The target was a bacterial HPr domain-containing protein.

Target sequence: MKVTIRNRLGLHARAAGKLRNLAEQFQSQITVVSGHTTVNAKSVLGLMALEASQGTQLMLRAEGPDSEQALQALADLIEQRFGESE

Starting binder: SPRRRRRMRALKRAIERIVREADSPEEAAEAVLEAVKELFENGTITEDELDEVLQELLNEAEDGDDEDEYEFFLIFLELFVKLLKREAQ

Co-folded model of the target and the binder:
């Protein structure tokens, strides 16, 4: 599932923490792909290491019993700017 | 395991102390890197263990009632991740 980072600060510590905490609610294995880099969505260090800025396109992948729900939930969080006003 | 949990609590306390005592987020990031670098090299801790500890500290900082401490921790974490990335190169 393709998503675009929309918040001004991108995938910074606060956003990465929210993404990881949401991902942890799902049983599926979830990965985030940026260019040639793939990281575990349940790793705050991995997510921050992507250095995904505003406008960066990411590929979300999930495998497991709740994969569709996981992808939709993570995409919604990203589309809502991680709850940030900008 | 009890041994893993003890090791992780010790790591958490060490990072908390370094961050609390540092004069700046930059100093905190460099000091934490120095502290964990040897532990990685000798196999005492794993990246998953460090990740779990840092996430716990991030959640605790967010849940606290001191916005300045939270902002300090966020900046520290941003800098620390950048330093870790440079070490891997």
């Amino acid at each position: 599932m393709k998503v675009t980072i929309r918040n001004r600060l991108g995938l910074h510590a606060r956003a990465a923490g929210k993404l990881r905490n949401l991902a942890e609610q799902f049983q599926s294995q979830i990965t985030v792909v940026s260019g040639h880099t793939t990281v575990n969505a349940k790793s705050v260090l991995g997510l921050m290491a992507l250095e995904a800025s505003q406008g960066t396109q990411l590929m979300l992948r999930a495998e497991g019993p709740d994969s569709e729900q996981a992808l939709q939930a993570l995409a919604d969080l990203i589309e809502q700017r991680f709850g940030e006003s900008e | 395991s009890p041994r893993r949990r003890r090791r992780m609590r010790a790591l958490k306390r060490a990072i908390e102390r370094i961050v609390r005592e540092a004069d700046s987020p930059e100093e905190a990031a460099e000091a934490v890197l120095e502290a964990v670098k040897e532990l990685f090299e000798n196999g005492t801790i794993t990246e998953d263990e460090l990740d779990e500890v840092l996430q716990e500290l991030l959640n605790e900082a967010e849940d606290g009632d001191d916005e300045d401490e939270y902002e300090f921790f966020l900046i520290f974490l941003e800098l620390f991740v950048k330093l870790l990335k440079r070490e891997a190169q």

All structures here were generated by a model, and all effects on binding were predicted from them rather than measured.

## Variant 1: L50Y and D51Y

We began with two changes in the binder's third helix, L50Y and D51Y, and the variant ranked far worse than the start. Binder L50 had rested against target L45, while binder D51 had hydrogen-bonded to target S43 and the backbone of V44 and L45. With the tyrosines, the binder could not be placed reliably. Their bulk may have been the problem, but we could not blame either alone.

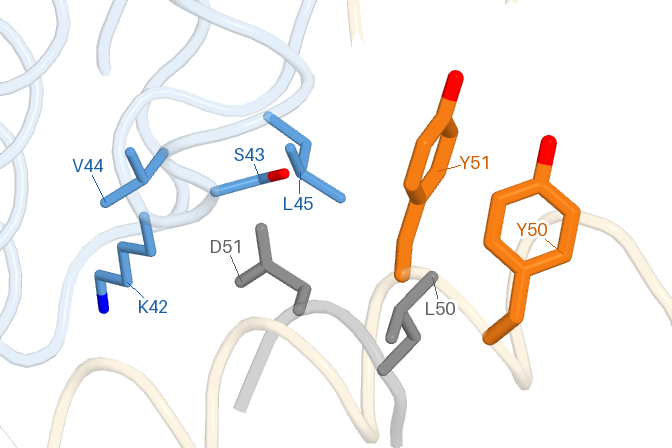
Binder changes L50Y and D51Y near target K42, S43, V44 and L45, with old side chains gray, new ones orange and target residues blue. These views use one predicted model apiece and draw its polar contacts as dashes; the text counts only contacts that most of the models share.

## Variant 2: Q55M

Further along that helix, Q55M made predicted binding far stronger. The glutamine had touched target R20 and V44 and hydrogen-bonded to N21. Methionine gave up that bond, kept R20 and V44, and also reached target G17. Glycine leaves room on a helix surface, and a flexible, nonpolar side chain plausibly filled it. This became the working design.

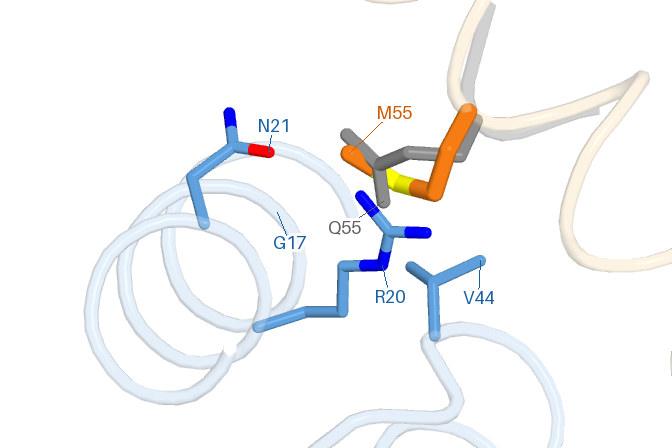
Binder Q55M beside target G17, R20, N21 and V44.

## Variant 3: L74A

In the binder's fourth helix, L74A came out ahead in the prediction and was kept. Leucine had lain against target A13 and R14, whereas alanine only grazed A13. Elsewhere, binder D51 gained a salt bridge to target R20 and contact with V44, and binder E62 reached target R14. Binder L77 lost contact with target A13, and binder E78 lost target H12 and its bond to the A13 backbone. The smaller residue may have let the helices settle differently.

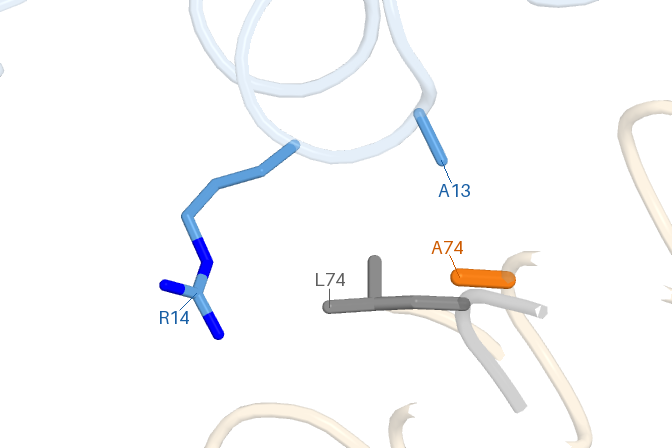
Binder L74A beside target A13 and R14.

## Variant 4: D51A

The single change D51A was predicted to be highly deleterious. The binder's aspartate had bonded to target S43, R20 and the backbone of V44 and L45; with alanine, no dependable complex emerged. Target V44 and L45 lay at the start of a helix, where exposed backbone NH groups typically welcome a carboxylate. Alanine probably removed an anchor there.

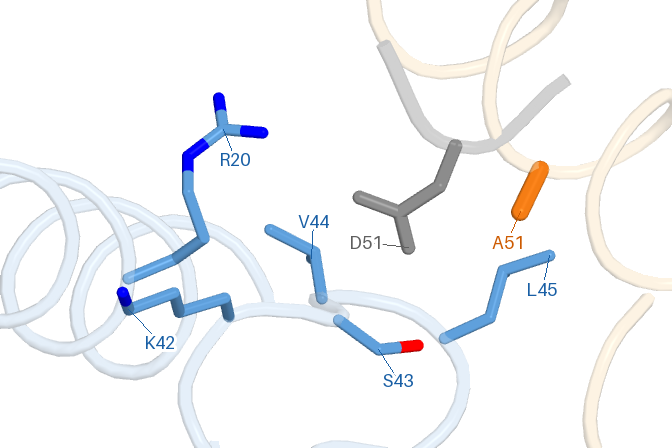
Binder D51A with target R20, K42, S43, V44 and L45.

## Variant 5: D63A and I75E

Together, D63A in the binder's third helix and I75E in its fourth ranked better, and both joined the working design. Neither position touched the target consistently, before or after. Binder E67 did regain a salt bridge to target R14 that had been present at the start. That suggested an indirect effect, which we could not assign to either change.

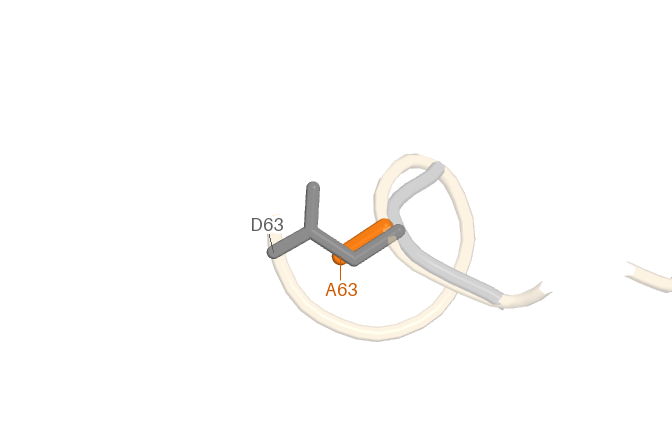
Binder D63A, with no target residue close enough to draw.

## Variant 6: E52L

Predicted binding was weaker with E52L, in the binder's third helix. Both glutamate and leucine only brushed target R20, so the contacts did not explain the result. Losing a negative charge near that arginine was one possible cause.

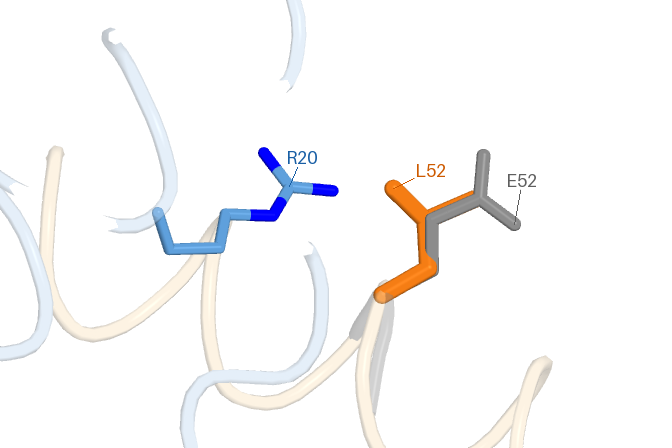
Binder E52L near target R20.

## Variant 7: M55D

Back at binder position 55, M55D came out far behind in the prediction. Aspartate formed a salt bridge with target R20, and binder Y70 gained a hydrogen bond to target R14. But methionine's contacts with target G17 and V44 disappeared. Apparently, pairing charges could not make up for leaving that nonpolar patch uncovered.

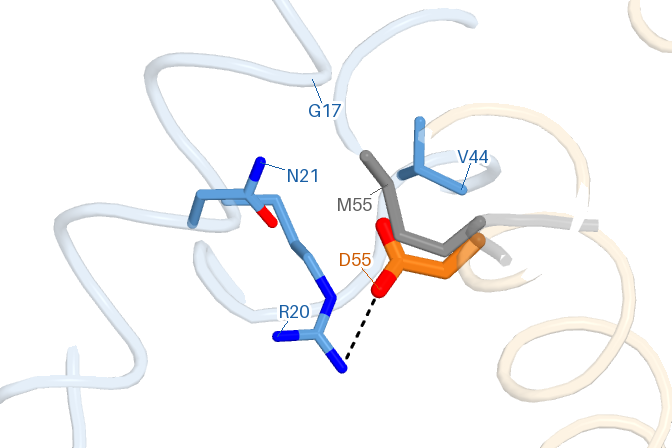
Binder M55D with target G17, R20, N21 and V44.

## Variant 8: M55Q

Restoring the original residue with M55Q was far inferior by the score. Glutamine again touched target R20 and V44 and hydrogen-bonded to N21, but missed G17. So the preference for methionine survived the intervening changes, suggesting that nonpolar fit mattered more here than the hydrogen bond.

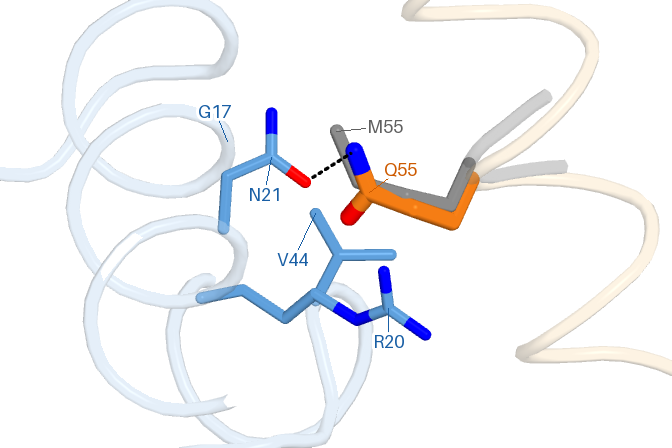
Binder M55Q with target G17, R20, N21 and V44.

## Variant 9: D51P and E67S

The pair D51P and E67S ranked far worse, and the model found no convincing way to dock it. Proline lacked the carboxylate that had bonded to target S43, V44 and L45, and may also have strained the binder's helix. Serine lacked the charge that had paired binder E67 with target R14. Either loss could have contributed.

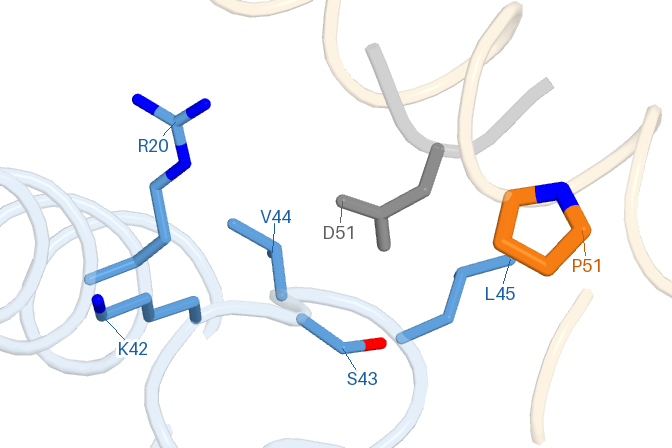
Binder D51P near target R20, K42, S43, V44 and L45.

## Variant 10: D51S and V81I

Combining D51S with V81I, in the binder's fourth helix, gave much weaker predicted binding. Binder V81 had nestled against target L45, M48 and A49, but the new complex was too uncertain to interpret. Serine can hydrogen-bond, yet it may have been too short, and lacked the charge, to replace aspartate. The isoleucine's own effect remained unknown.

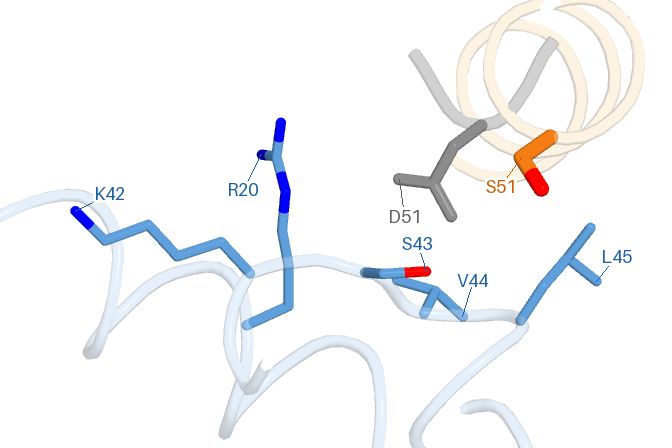
Binder D51S near target R20, K42, S43, V44 and L45.

## Variant 11: E26R and Y70L

The changes E26R, in the binder's second helix, and Y70L, in its fourth, were jointly predicted to be beneficial and were carried forward. Position 26 made no lasting target contact either way. Leucine stayed against target R14 but lacked tyrosine's bond to its backbone.

Meanwhile, binder L77 and E78 gained contact with target A13, and E78 also reached target H12. Binder L58, E62 and V81 lost their packing against target A13, R14 and L45, respectively. The fourth helix may have seated better, though neither change was tested alone.

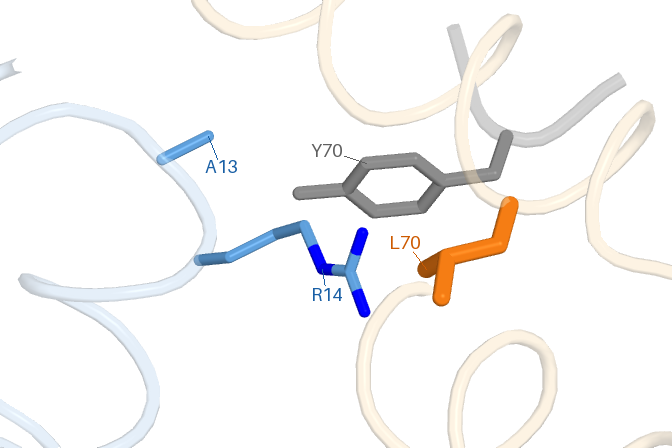
Binder Y70L beside target A13 and R14.

## Variant 12: E16K and D23E

With E16K in the binder's first helix and D23E in a loop, the variant ranked about the same. Neither the old nor the new residues engaged the target steadily, which fitted that result. The working design stayed as it was.

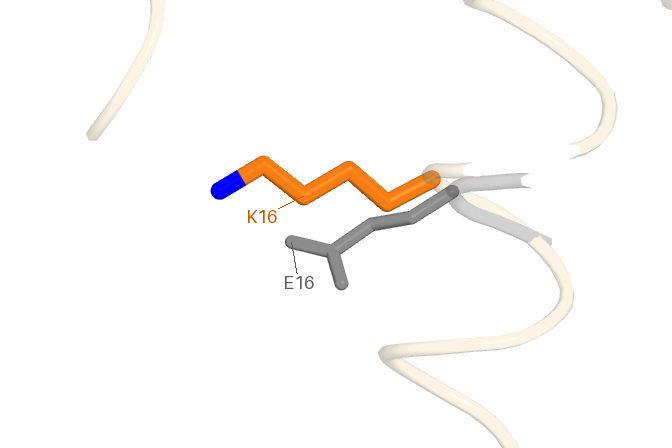
Binder E16K, with no target residue near enough to show.

## Variant 13: E16K and L33F

Pairing E16K with L33F, in the binder's second helix, was predicted to be roughly neutral. Neither position held a steady target contact before or after. Binder L84 picked up a contact with target L45, to no evident advantage, and neither change was kept.

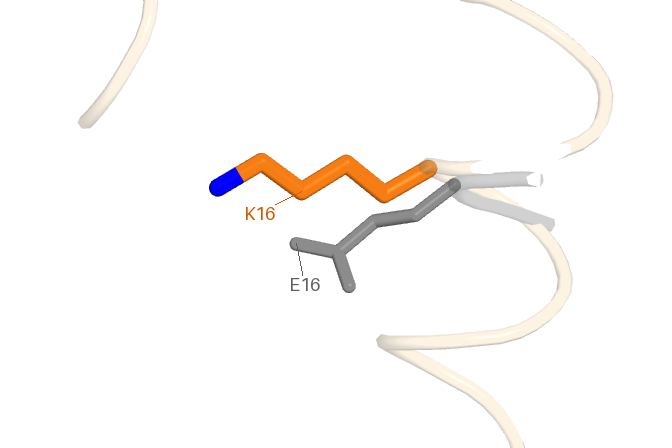
Binder E16K in this variant, with no target residue within drawing range.

## Variant 14: D51E and E67I

The variant carrying D51E and E67I fell far behind in the prediction, with no trustworthy placement on the target. Glutamate preserved the charge at binder position 51, but its extra carbon may have spoiled the bonding geometry at target S43, V44 and L45. Isoleucine could not form the salt bridge to target R14 either, so this was not a clean test of length.

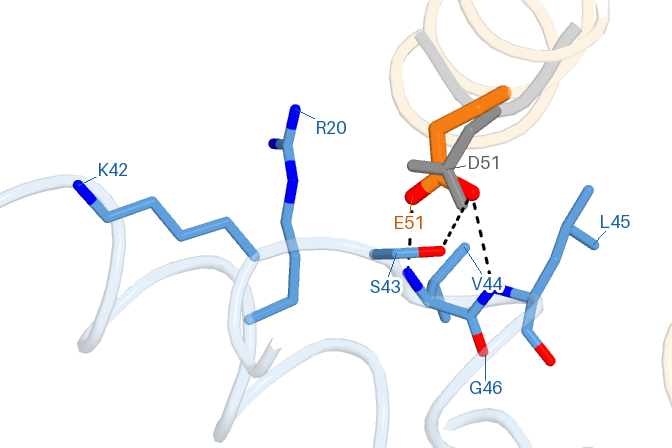
Binder D51E near target R20, K42, S43, V44, L45 and G46.

## Variant 15: M55Y

An aromatic change, M55Y, ranked far worse. Tyrosine touched target R20, N21 and V44 and hydrogen-bonded to N21, but lost G17. Binder D51 and E52 gained salt bridges to target R20, while binder N59 lost its bond to target N21 and binder E78 its packing against target A13. Of the residues tried here, only methionine reached G17, which may explain its advantage.

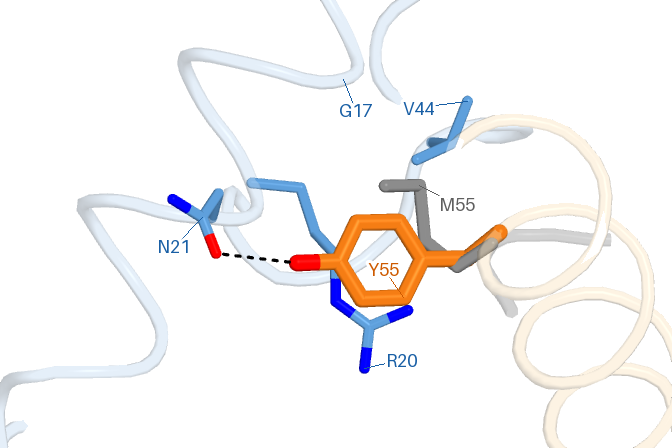
Binder M55Y with target G17, R20, N21 and V44.

## Variant 16: V81W

Predicted binding weakened sharply with V81W. Like valine, tryptophan lay against target M48 and A49. However, binder L50 and D51 lost their packing against target L45, and binder K85 lost its bond to the backbone of target A49. The large ring may have propped the surfaces apart.

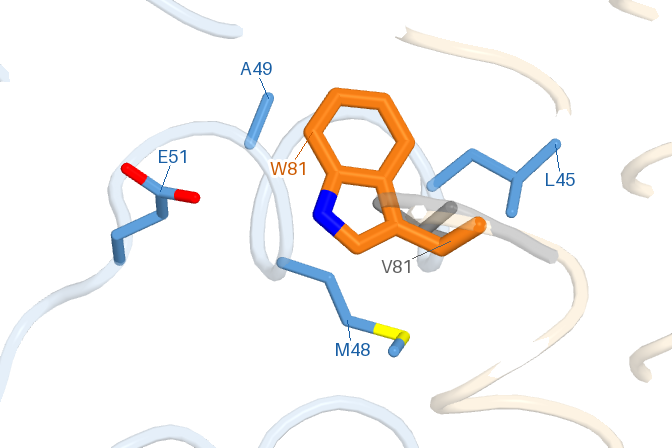
Binder V81W beside target L45, M48, A49 and E51.

## Variant 17: D51V and E52W

The neighboring changes D51V and E52W were far inferior by the score and left the binder's position unresolved. Binder E52 had only skimmed target R20, whereas binder D51 had made hydrogen bonds that valine's side chain could not. Losing the aspartate was the likelier cause, given D51A, although tryptophan may have contributed.

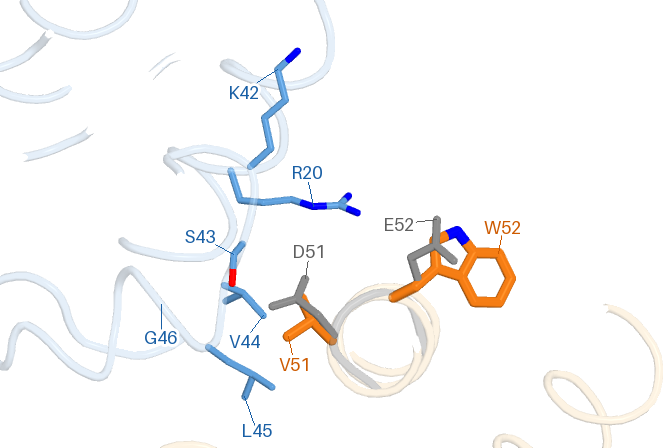
Binder D51V and E52W, laid onto the working design's pose, near target R20, K42, S43, V44, L45 and G46.

## What the predictions favored

The best design carried E26R, Q55M, D63A, Y70L, L74A and I75E. It ranked far better than the start, and its interface was predicted with confidence.

Final binder: SPRRRRRMRALKRAIERIVREADSPREAAEAVLEAVKELFENGTITEDELDEVLMELLNEAEAGDDEDELEFFAEFLELFVKLLKREAQ

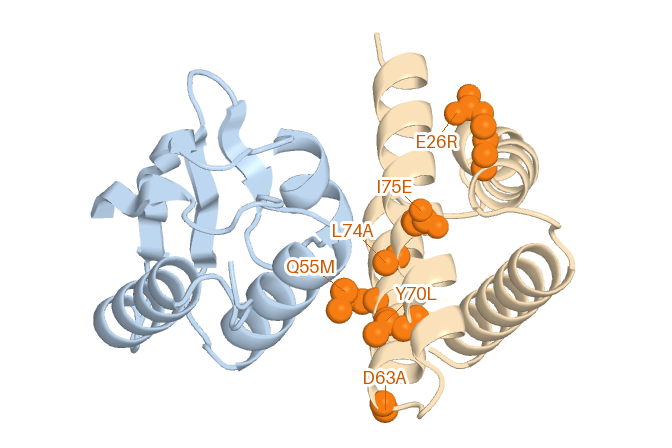
The whole final complex, with the target pale blue, the binder pale orange and side chains that differ from the start as orange spheres.

So what did this target want from a binder? Most clearly, the predictions favored aspartate at binder position 51, bonding to target S43 and the backbone of V44 and L45, and methionine at 55, covering target G17, R20 and V44.

Around them, the favored design put nonpolar binder residues L50, L54 and F80 against target L45, and binder L77 and V81 across target A13, M48 and A49. It met target R14 with acidic E62 and E67 and nonpolar L70 and A74; at 74, alanine was preferred to leucine. Binder N59, E78 and K85 added polar links to target N21, the A13 backbone and E51, respectively, though these positions were never varied.

As for what to avoid, the predictions disfavored every variant that replaced binder D51, along with leucine at 52 and tryptophan at 81. At 55 they disfavored the polar, charged and aromatic alternatives tried, even though each offered a hydrogen bond or salt bridge that methionine lacked.